# Designing a minibinder for a Rieske protein

The target was the Rieske (2Fe-2S) protein from a Planctomycetota bacterium.

Target sequence: MSSELQPDTESGTRWTPLVPLADLPTDGEGRTVELNGFRLAVFHLDGEVRVVDDECPHAGASLGAGICVSGEVTCPWHGWHFRLSDGENTDGLPERVAVYAARVSAEGIVEAVLG

Starting binder sequence: QSVRRTAEVLDSMVSHGESEGDSAAEIIQAIERSFARVRAAGLSNYAEVAAVFDRFLAELERKRARQ

Modelled complex:
Amino acid sequence: MSSELQPDTESGTRWTPLVPLADLPTDGEGRTVELNGFRLAVFHLDGEVRVVDDECPHAGASLGAGICVSGEVTCPWHGWHFRLSDGENTDGLPERVAVYAARVSAEGIVEAVLG
Amino acid sequence: QSVRRTAEVLDSMVSHGESEGDSAAEIIQAIERSFARVRAAGLSNYAEVAAVFDRFLAELERKRARQ
Repeated sequence: MSSELQPDTESGTRWTPLVPLADLPTDGEGRTVELNGFRLAVFHLDGEVRVVDDECPHAGASLGAGICVSGEVTCPWHGWHFRLSDGENTDGLPERVAVYAARVSAEGIVEAVLG
Repeated sequence: QSVRRTAEVLDSMVSHGESEGDSAAEIIQAIERSFARVRAAGLSNYAEVAAVFDRFLAELERKRARQ
């Protein structure tokens, strides 16, 4: 398996462009973005952007194909819920999803800290 | 929220549950658990989501009754 070797990467403030904000639905529908070996689910809801791993830790379904209601994504296979702000399973189960710091640039691009 | 995406999620849950050999009752319970928050919230902007959910459950019950 190929790995990313980044021994000289400085702090975690490197912002990677993902997708224009204008390309995101605002109704709880997400987008899957693949970039630099990451598969990510990107959401824009209630004026906030959220970026998490796309792969549900239960069985590998795409969270970008799910729906977000009240800051939680519902996985499209078994209906598990994850809070997008911190990745916690909100059904009381121990599995989590990774959450990436996200922002919108002055140019209207969703960016995330991936590495 | 998006009625189309909600219907797609419901379809996905059914298709995946059937591929795993789950009974209709098990699939219905998983769907009910997943969307209970939409129903409990009583949000008017989610009325369309609740309606899709209710129609979908009725269709599953009808299919089950034919088996």

All structures and effects on binding were computed rather than measured, and may be mistaken.

## Trial 1: V9A/V38L

In the starting binder, the first reference, V9 in helix 1 rested against target G66, I67 and P76, while V38 in helix 2 had no lasting target contact. For binding, V9A/V38L was predicted to be beneficial, and it became the reference. A9 touched only target I67, and L38 grazed target V69. Binder R5 and Y46 lost contacts, so the interface offered no clear explanation for the gain.

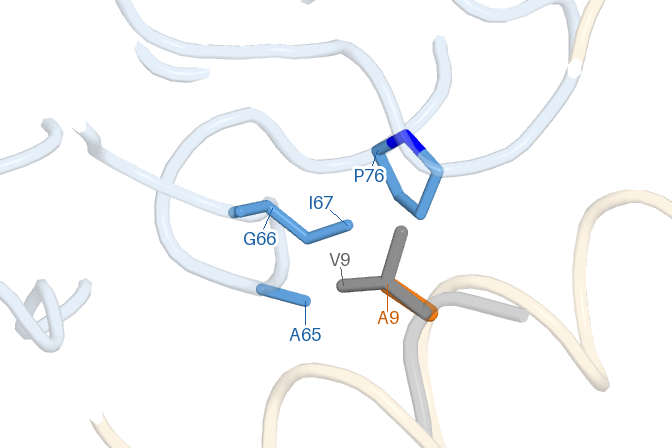
V9A, with the old side chain in gray, the new one in orange, and target A65, G66, I67 and P76 in blue. Throughout, dashed lines are the polar contacts of just the one model drawn; the description keeps to bonds found in a majority of the models.

## Trial 2: Q1M/R4H/A9L

The binder's N-terminal Q1 lay against target V69. In helix 1, R4 formed a salt bridge with target E29, and A9 touched target I67. With these replacements, affinity was expected to fall, and they were dropped. M1 reached target D27 and I67, and L9 met target T74 and P76, but H4 lost the salt bridge. Binder R5 and M13 also lost packing, perhaps because the larger leucine displaced the helix.

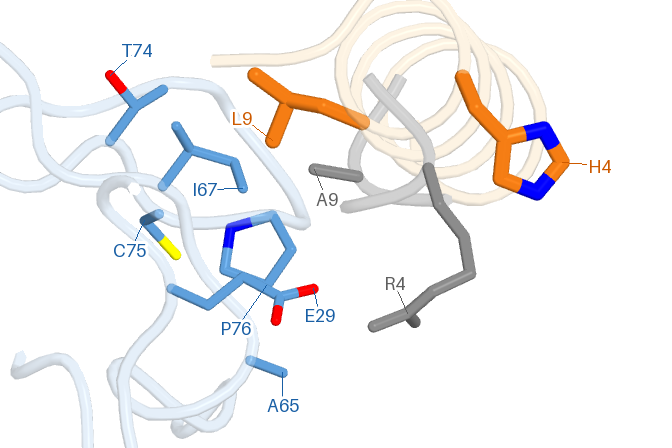
A9L and R4H near target E29, I67, T74 and P76.

## Trial 3: R5K/M13F/A41L

In helix 1, binder R5 paired with target E29 and hydrogen-bonded to the target backbone at G64, while M13 nestled against target P76, W77 and G79. A41 in helix 2 skimmed target V69 and S70. Against the reference, modelled binding was far weaker, and the variant was discarded. It had no reliable placement on the target. Lysine may have missed arginine's hydrogen bonds, or the bulkier side chains may not have fitted.

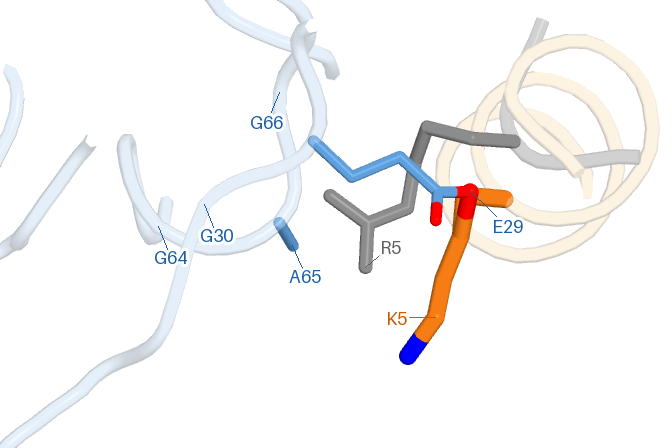
R5K beside target E29, G64, A65 and G66.

## Trial 4: R4I/R5L/L43F

Binder R4 and R5 both formed salt bridges with target E29, and L43, in a loop, brushed target V69. These replacements were predicted to be very harmful to binding and were not kept. No dependable complex emerged. Exchanging both arginines for hydrocarbon side chains plausibly left the target's carboxylate without a partner, although L43F could have contributed.

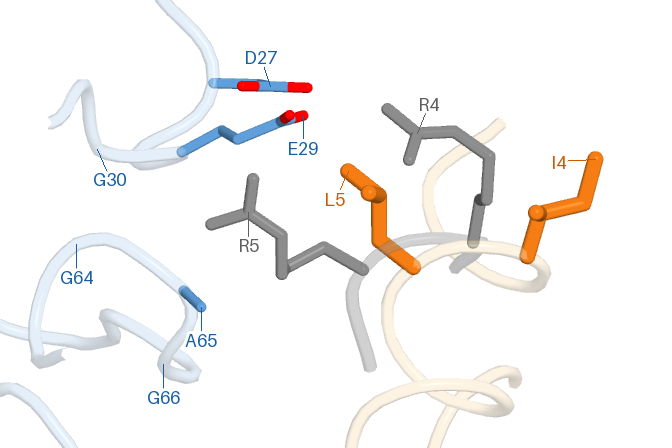
R5L and R4I, laid onto the reference pose, near target D27, E29 and G64 to G66.

## Trial 5: E20Q

Binder E20, far along helix 1, hydrogen-bonded to target H78. With glutamine there, computed affinity fell, so E20 stayed. The variant's position on the target was uncertain. Glutamine is about the size of glutamate but neutral, which suggested that the histidine was better served by a charged hydrogen-bond acceptor.

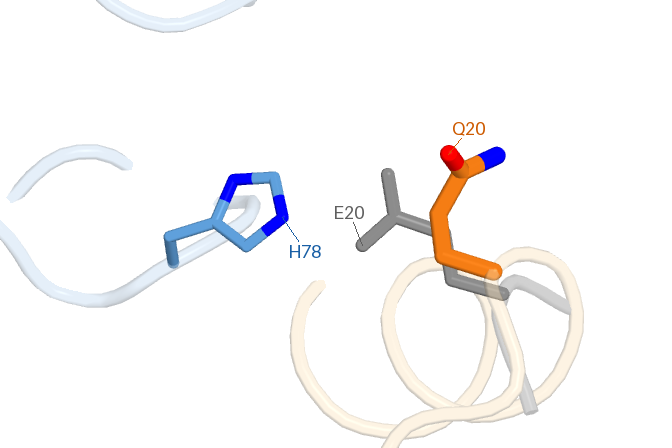
E20Q next to target H78.

## Trial 6: R4K/M13N/A41Q

Binder R4 paired with target E29, M13 lay against target P76, W77 and G79, and A41 lightly touched target V69 and S70. Relative to the reference, predicted binding was much weaker, and the replacements were dropped. No clear binding mode was found. Lysine preserved the charge, so the short, polar asparagine in place of a hydrophobic methionine was a likelier cause, though it was not tested alone.

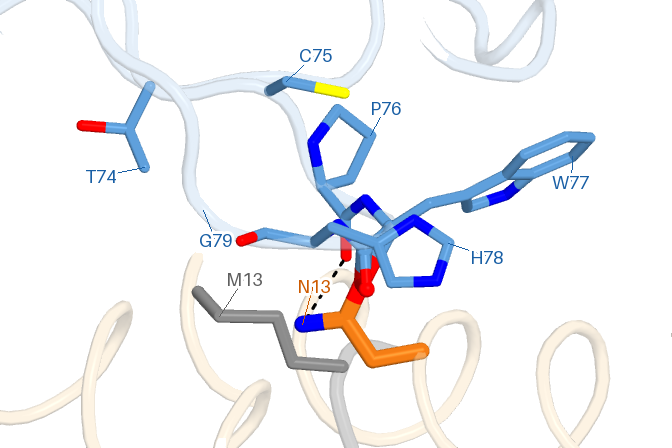
M13N beside target T74 to G79.

## Trial 7: R5K/E20Q

Binder R5 engaged target E29 and G64 to G66, while E20 bonded to target H78. For binding, the pair was predicted to be severely harmful, and the reference stood. The variant could not be placed with confidence. E20Q alone had cost less, so R5K probably added to the damage. Lysine keeps the positive charge but lacks the flat guanidinium group that lets arginine engage a carboxylate and backbone carbonyls together.

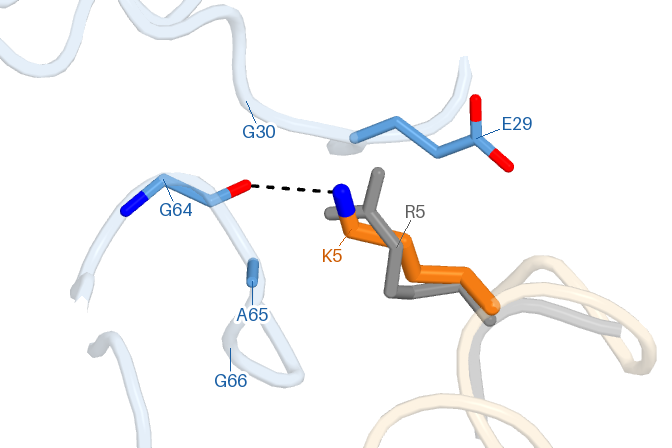
R5K with target E29, G30 and G64 to G66.

## Trial 8: L38V

Binder L38 in helix 2 made only glancing contact with target V69. With the original valine restored, affinity was expected to rise, and this design, differing from the start only by V9A, became the reference. V38 grazed the same residue, and binder R37 lost its packing against target T90, so the contacts did not explain the gain. The result implied that the benefit in trial 1 had come from V9A.

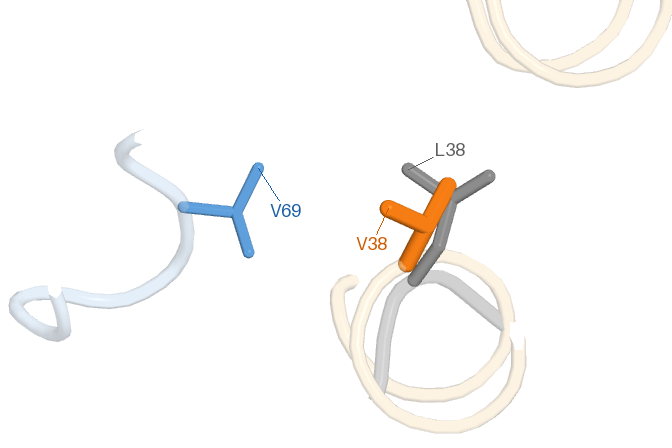
L38V next to target V69.

## Trial 9: S2P/R5F/A9Y

Binder S2, in the N-terminal loop, hydrogen-bonded to target D27, R5 held target E29 and G64 to G66, and A9 touched target I67. Compared with the reference, modelled binding was far weaker, and the variant was set aside. P2 scarcely reached target D27. Both aromatic rings leaned on target I67, and Y9 also met target P76, but binder L10, S12 and M13 lost packing. The new hydrophobic contacts apparently could not repay the lost salt bridge and hydrogen bonds.

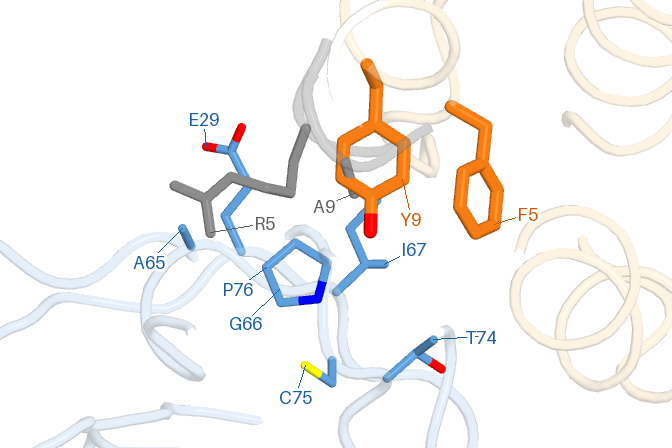
A9Y and R5F near target E29, G66, I67 and P76.

## Trial 10: M13R

Binder M13 made a backbone hydrogen bond with target P76 and fitted against target P76, W77 and G79. Arginine here was predicted to be very harmful to binding, so methionine stayed. No trustworthy bound arrangement remained. This single replacement suggested that the target loop suited a flexible, nonpolar side chain, since burying a charge means stripping away its water.

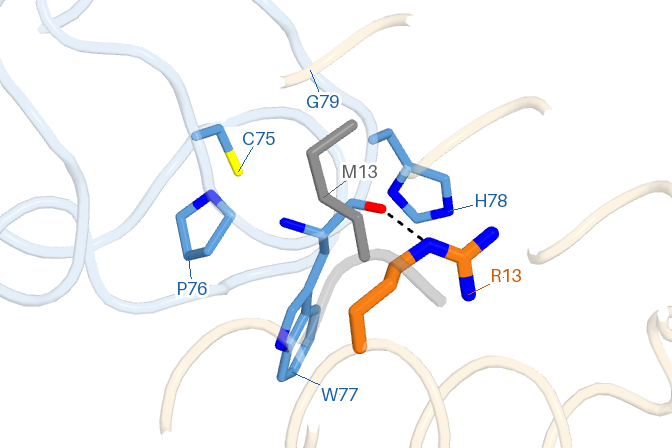
M13R beside target C75 to G79.

## Trial 11: M13R/R33Q/A41Q

Binder M13 sat against the same target loop. In helix 2, R33 brushed target H78 and H81, and A41 rested on target V69. With all three replaced, computed affinity fell sharply, and the reference was retained. The binder again lacked a well-defined position. M13R could account for the loss by itself, and the glutamines offered no evident rescue.

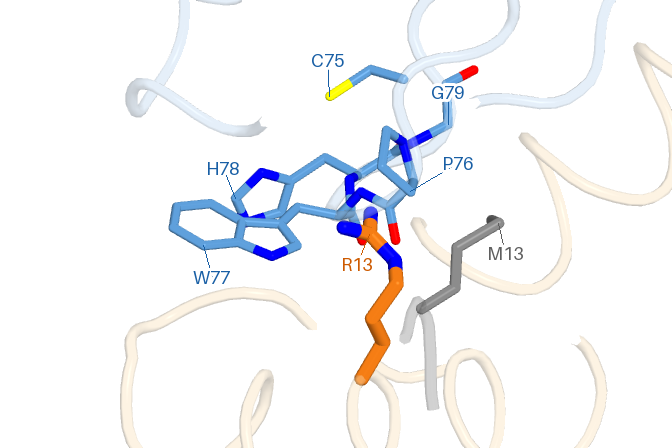
M13R, laid onto the reference pose, near target P76, W77, H78 and G79.

## Trial 12: A9V/Q29P/E59D

Binder A9 touched target I67, whereas Q29 in helix 2 and E59 in helix 3 had no persistent target contact. Against the reference, predicted binding was far stronger, and this variant became the new reference. V9 regained target G66 and P76, binder Q1 engaged target I67 and C68, and S2 made a backbone hydrogen bond with target D27. Binder P29 and D59 stayed off the interface.

Crediting the valine would be tempting, but it merely restored the starting residue, and alanine had earlier appeared preferable. Q29P, E59D or both probably helped indirectly, perhaps by adjusting the binder's fold.

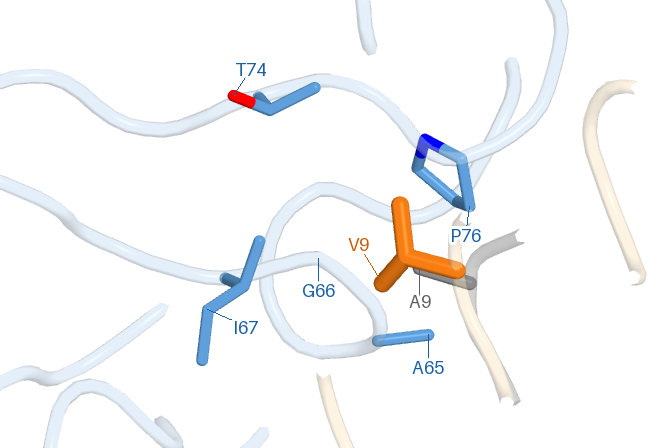
A9V among target A65, G66, I67, T74 and P76.

## Trial 13: R37Q

Binder R37 in helix 2 formed salt bridges with target E72 and D91, lay against target H81 and hydrogen-bonded to target T90. For binding, R37Q was predicted to be highly detrimental, and it was not kept. Q37 made only faint contact with target E72 and H81. The shorter, neutral side chain presumably lacked both the reach and the charge for this acidic patch.

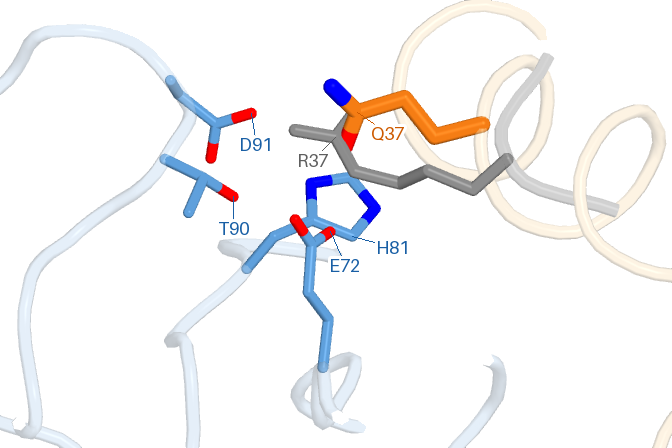
R37Q with target E72, H81, T90 and D91.

## Trial 14: R4H/S12F

Binder R4 paired with target E29, and S12 in helix 1 touched target P76 and hydrogen-bonded to its backbone. With both replacements, affinity was expected to drop, and the reference stood. H4 lost the salt bridge, F12 lay against target P76 and W77, and binder H16 gained a hydrogen bond to target H78. Phenylalanine has no hydroxyl, so the loss of serine's hydrogen bond was a possible cause, as was the missing salt bridge.

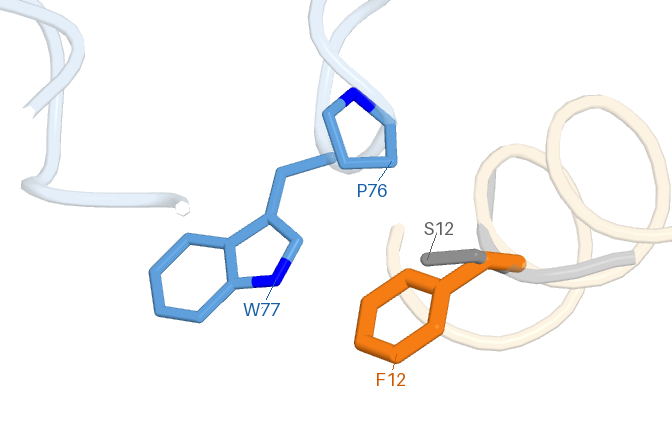
S12F beside target P76 and W77.

## Trial 15: R37Y

Binder R37 bridged target E72 and D91 while contacting target H81 and T90. Compared with the reference, the tyrosine variant was modelled as binding far more weakly, so arginine stayed. Y37 rested against target E72 and H81 and kept the hydrogen bonds to target T90, but formed no salt bridges. Together with R37Q, this pointed to positive charge as the feature that packing and hydrogen bonding could not replace.

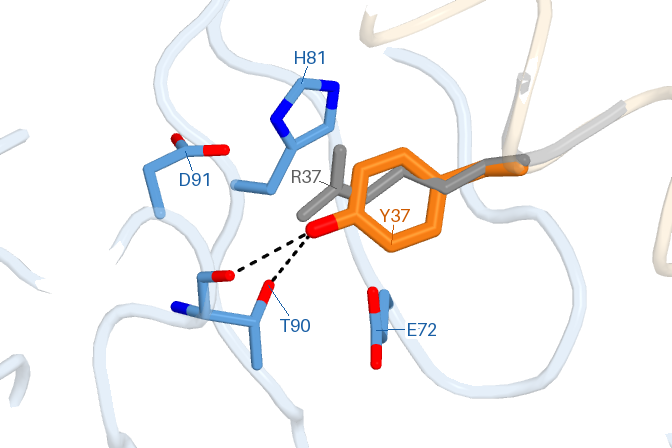
R37Y among target E72, H81, T90 and D91.

## Trial 16: R4H

Binder R4, salt-bridged to target E29, was now replaced alone. For binding, R4H was predicted to be roughly inconsequential, and the reference was unchanged. H4 made no sustained target contact. The salt bridge thus seemed dispensable, perhaps because binder R5 paired with the same glutamate. This made S12F the likely cause of the loss in trial 14, and Q1M or A9L in trial 2.

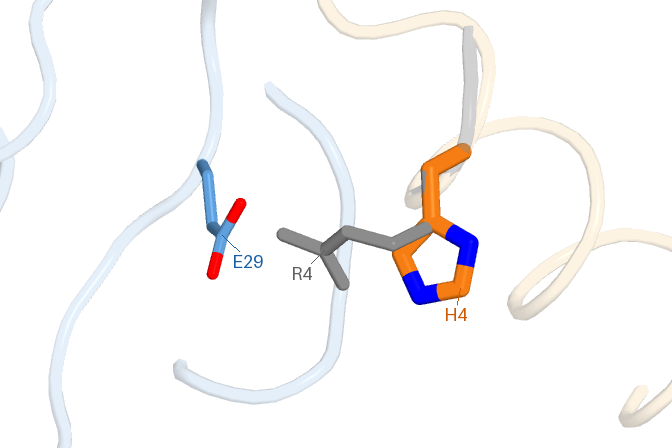
R4H next to target E29.

## Trial 17: S12P/M13I/H16L

Along helix 1, binder S12 and M13 hydrogen-bonded to target P76, M13 also touched target G79, and H16 lay against target W77 and H78. With these replacements, predicted affinity fell steeply, and they were discarded. No convincing complex was obtained. Proline in mid-helix may have distorted the backbone facing the target loop, although its effect could not be separated from the others.

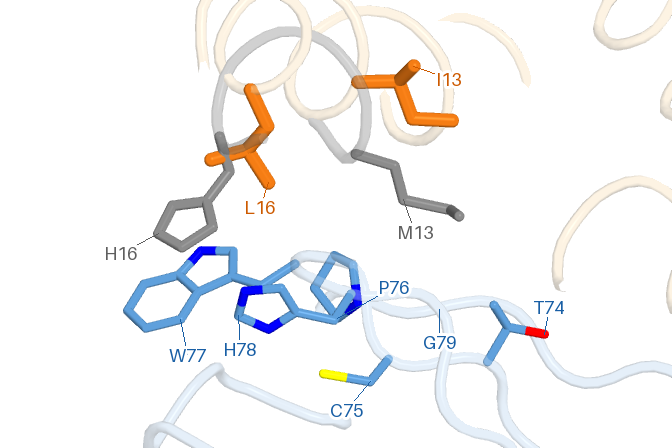
M13I and H16L, laid onto the reference pose, near target T74 to G79.

## The best design and what the predictions favored

The best design came from trial 12. It differed from the start only by Q29P/E59D, yet was predicted to bind far more strongly.

Final binder sequence: QSVRRTAEVLDSMVSHGESEGDSAAEIIPAIERSFARVRAAGLSNYAEVAAVFDRFLADLERKRARQ

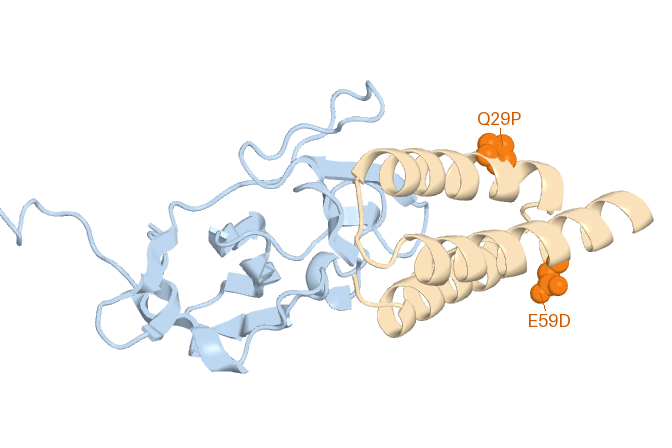
The final complex, with the target in pale blue, the binder in pale orange and the side chains changed by Q29P/E59D as orange spheres.

The predictions favored arginine at binder position 37, facing target E72, T90 and D91, and probably at position 5, facing target E29 and the backbone of G64 to G66, although R5 was never replaced alone. Along the target's P76 to G79 loop, they favored a small hydrogen-bond donor at binder position 12, a flexible, nonpolar methionine at 13 and a carboxylate at 20. Binder H16 also lay on this loop, but its contribution was not isolated.

Elsewhere in the binder, the better designs had alanine or valine at position 9, valine was preferred to leucine at 38, and position 4 tolerated histidine. P29 and D59 were favored as a pair despite lying outside the interface. The predictions argued against neutralizing R37 or E20 and against arginine at 13, and, less directly, against replacing R5 or putting bulky side chains at 9 and 12.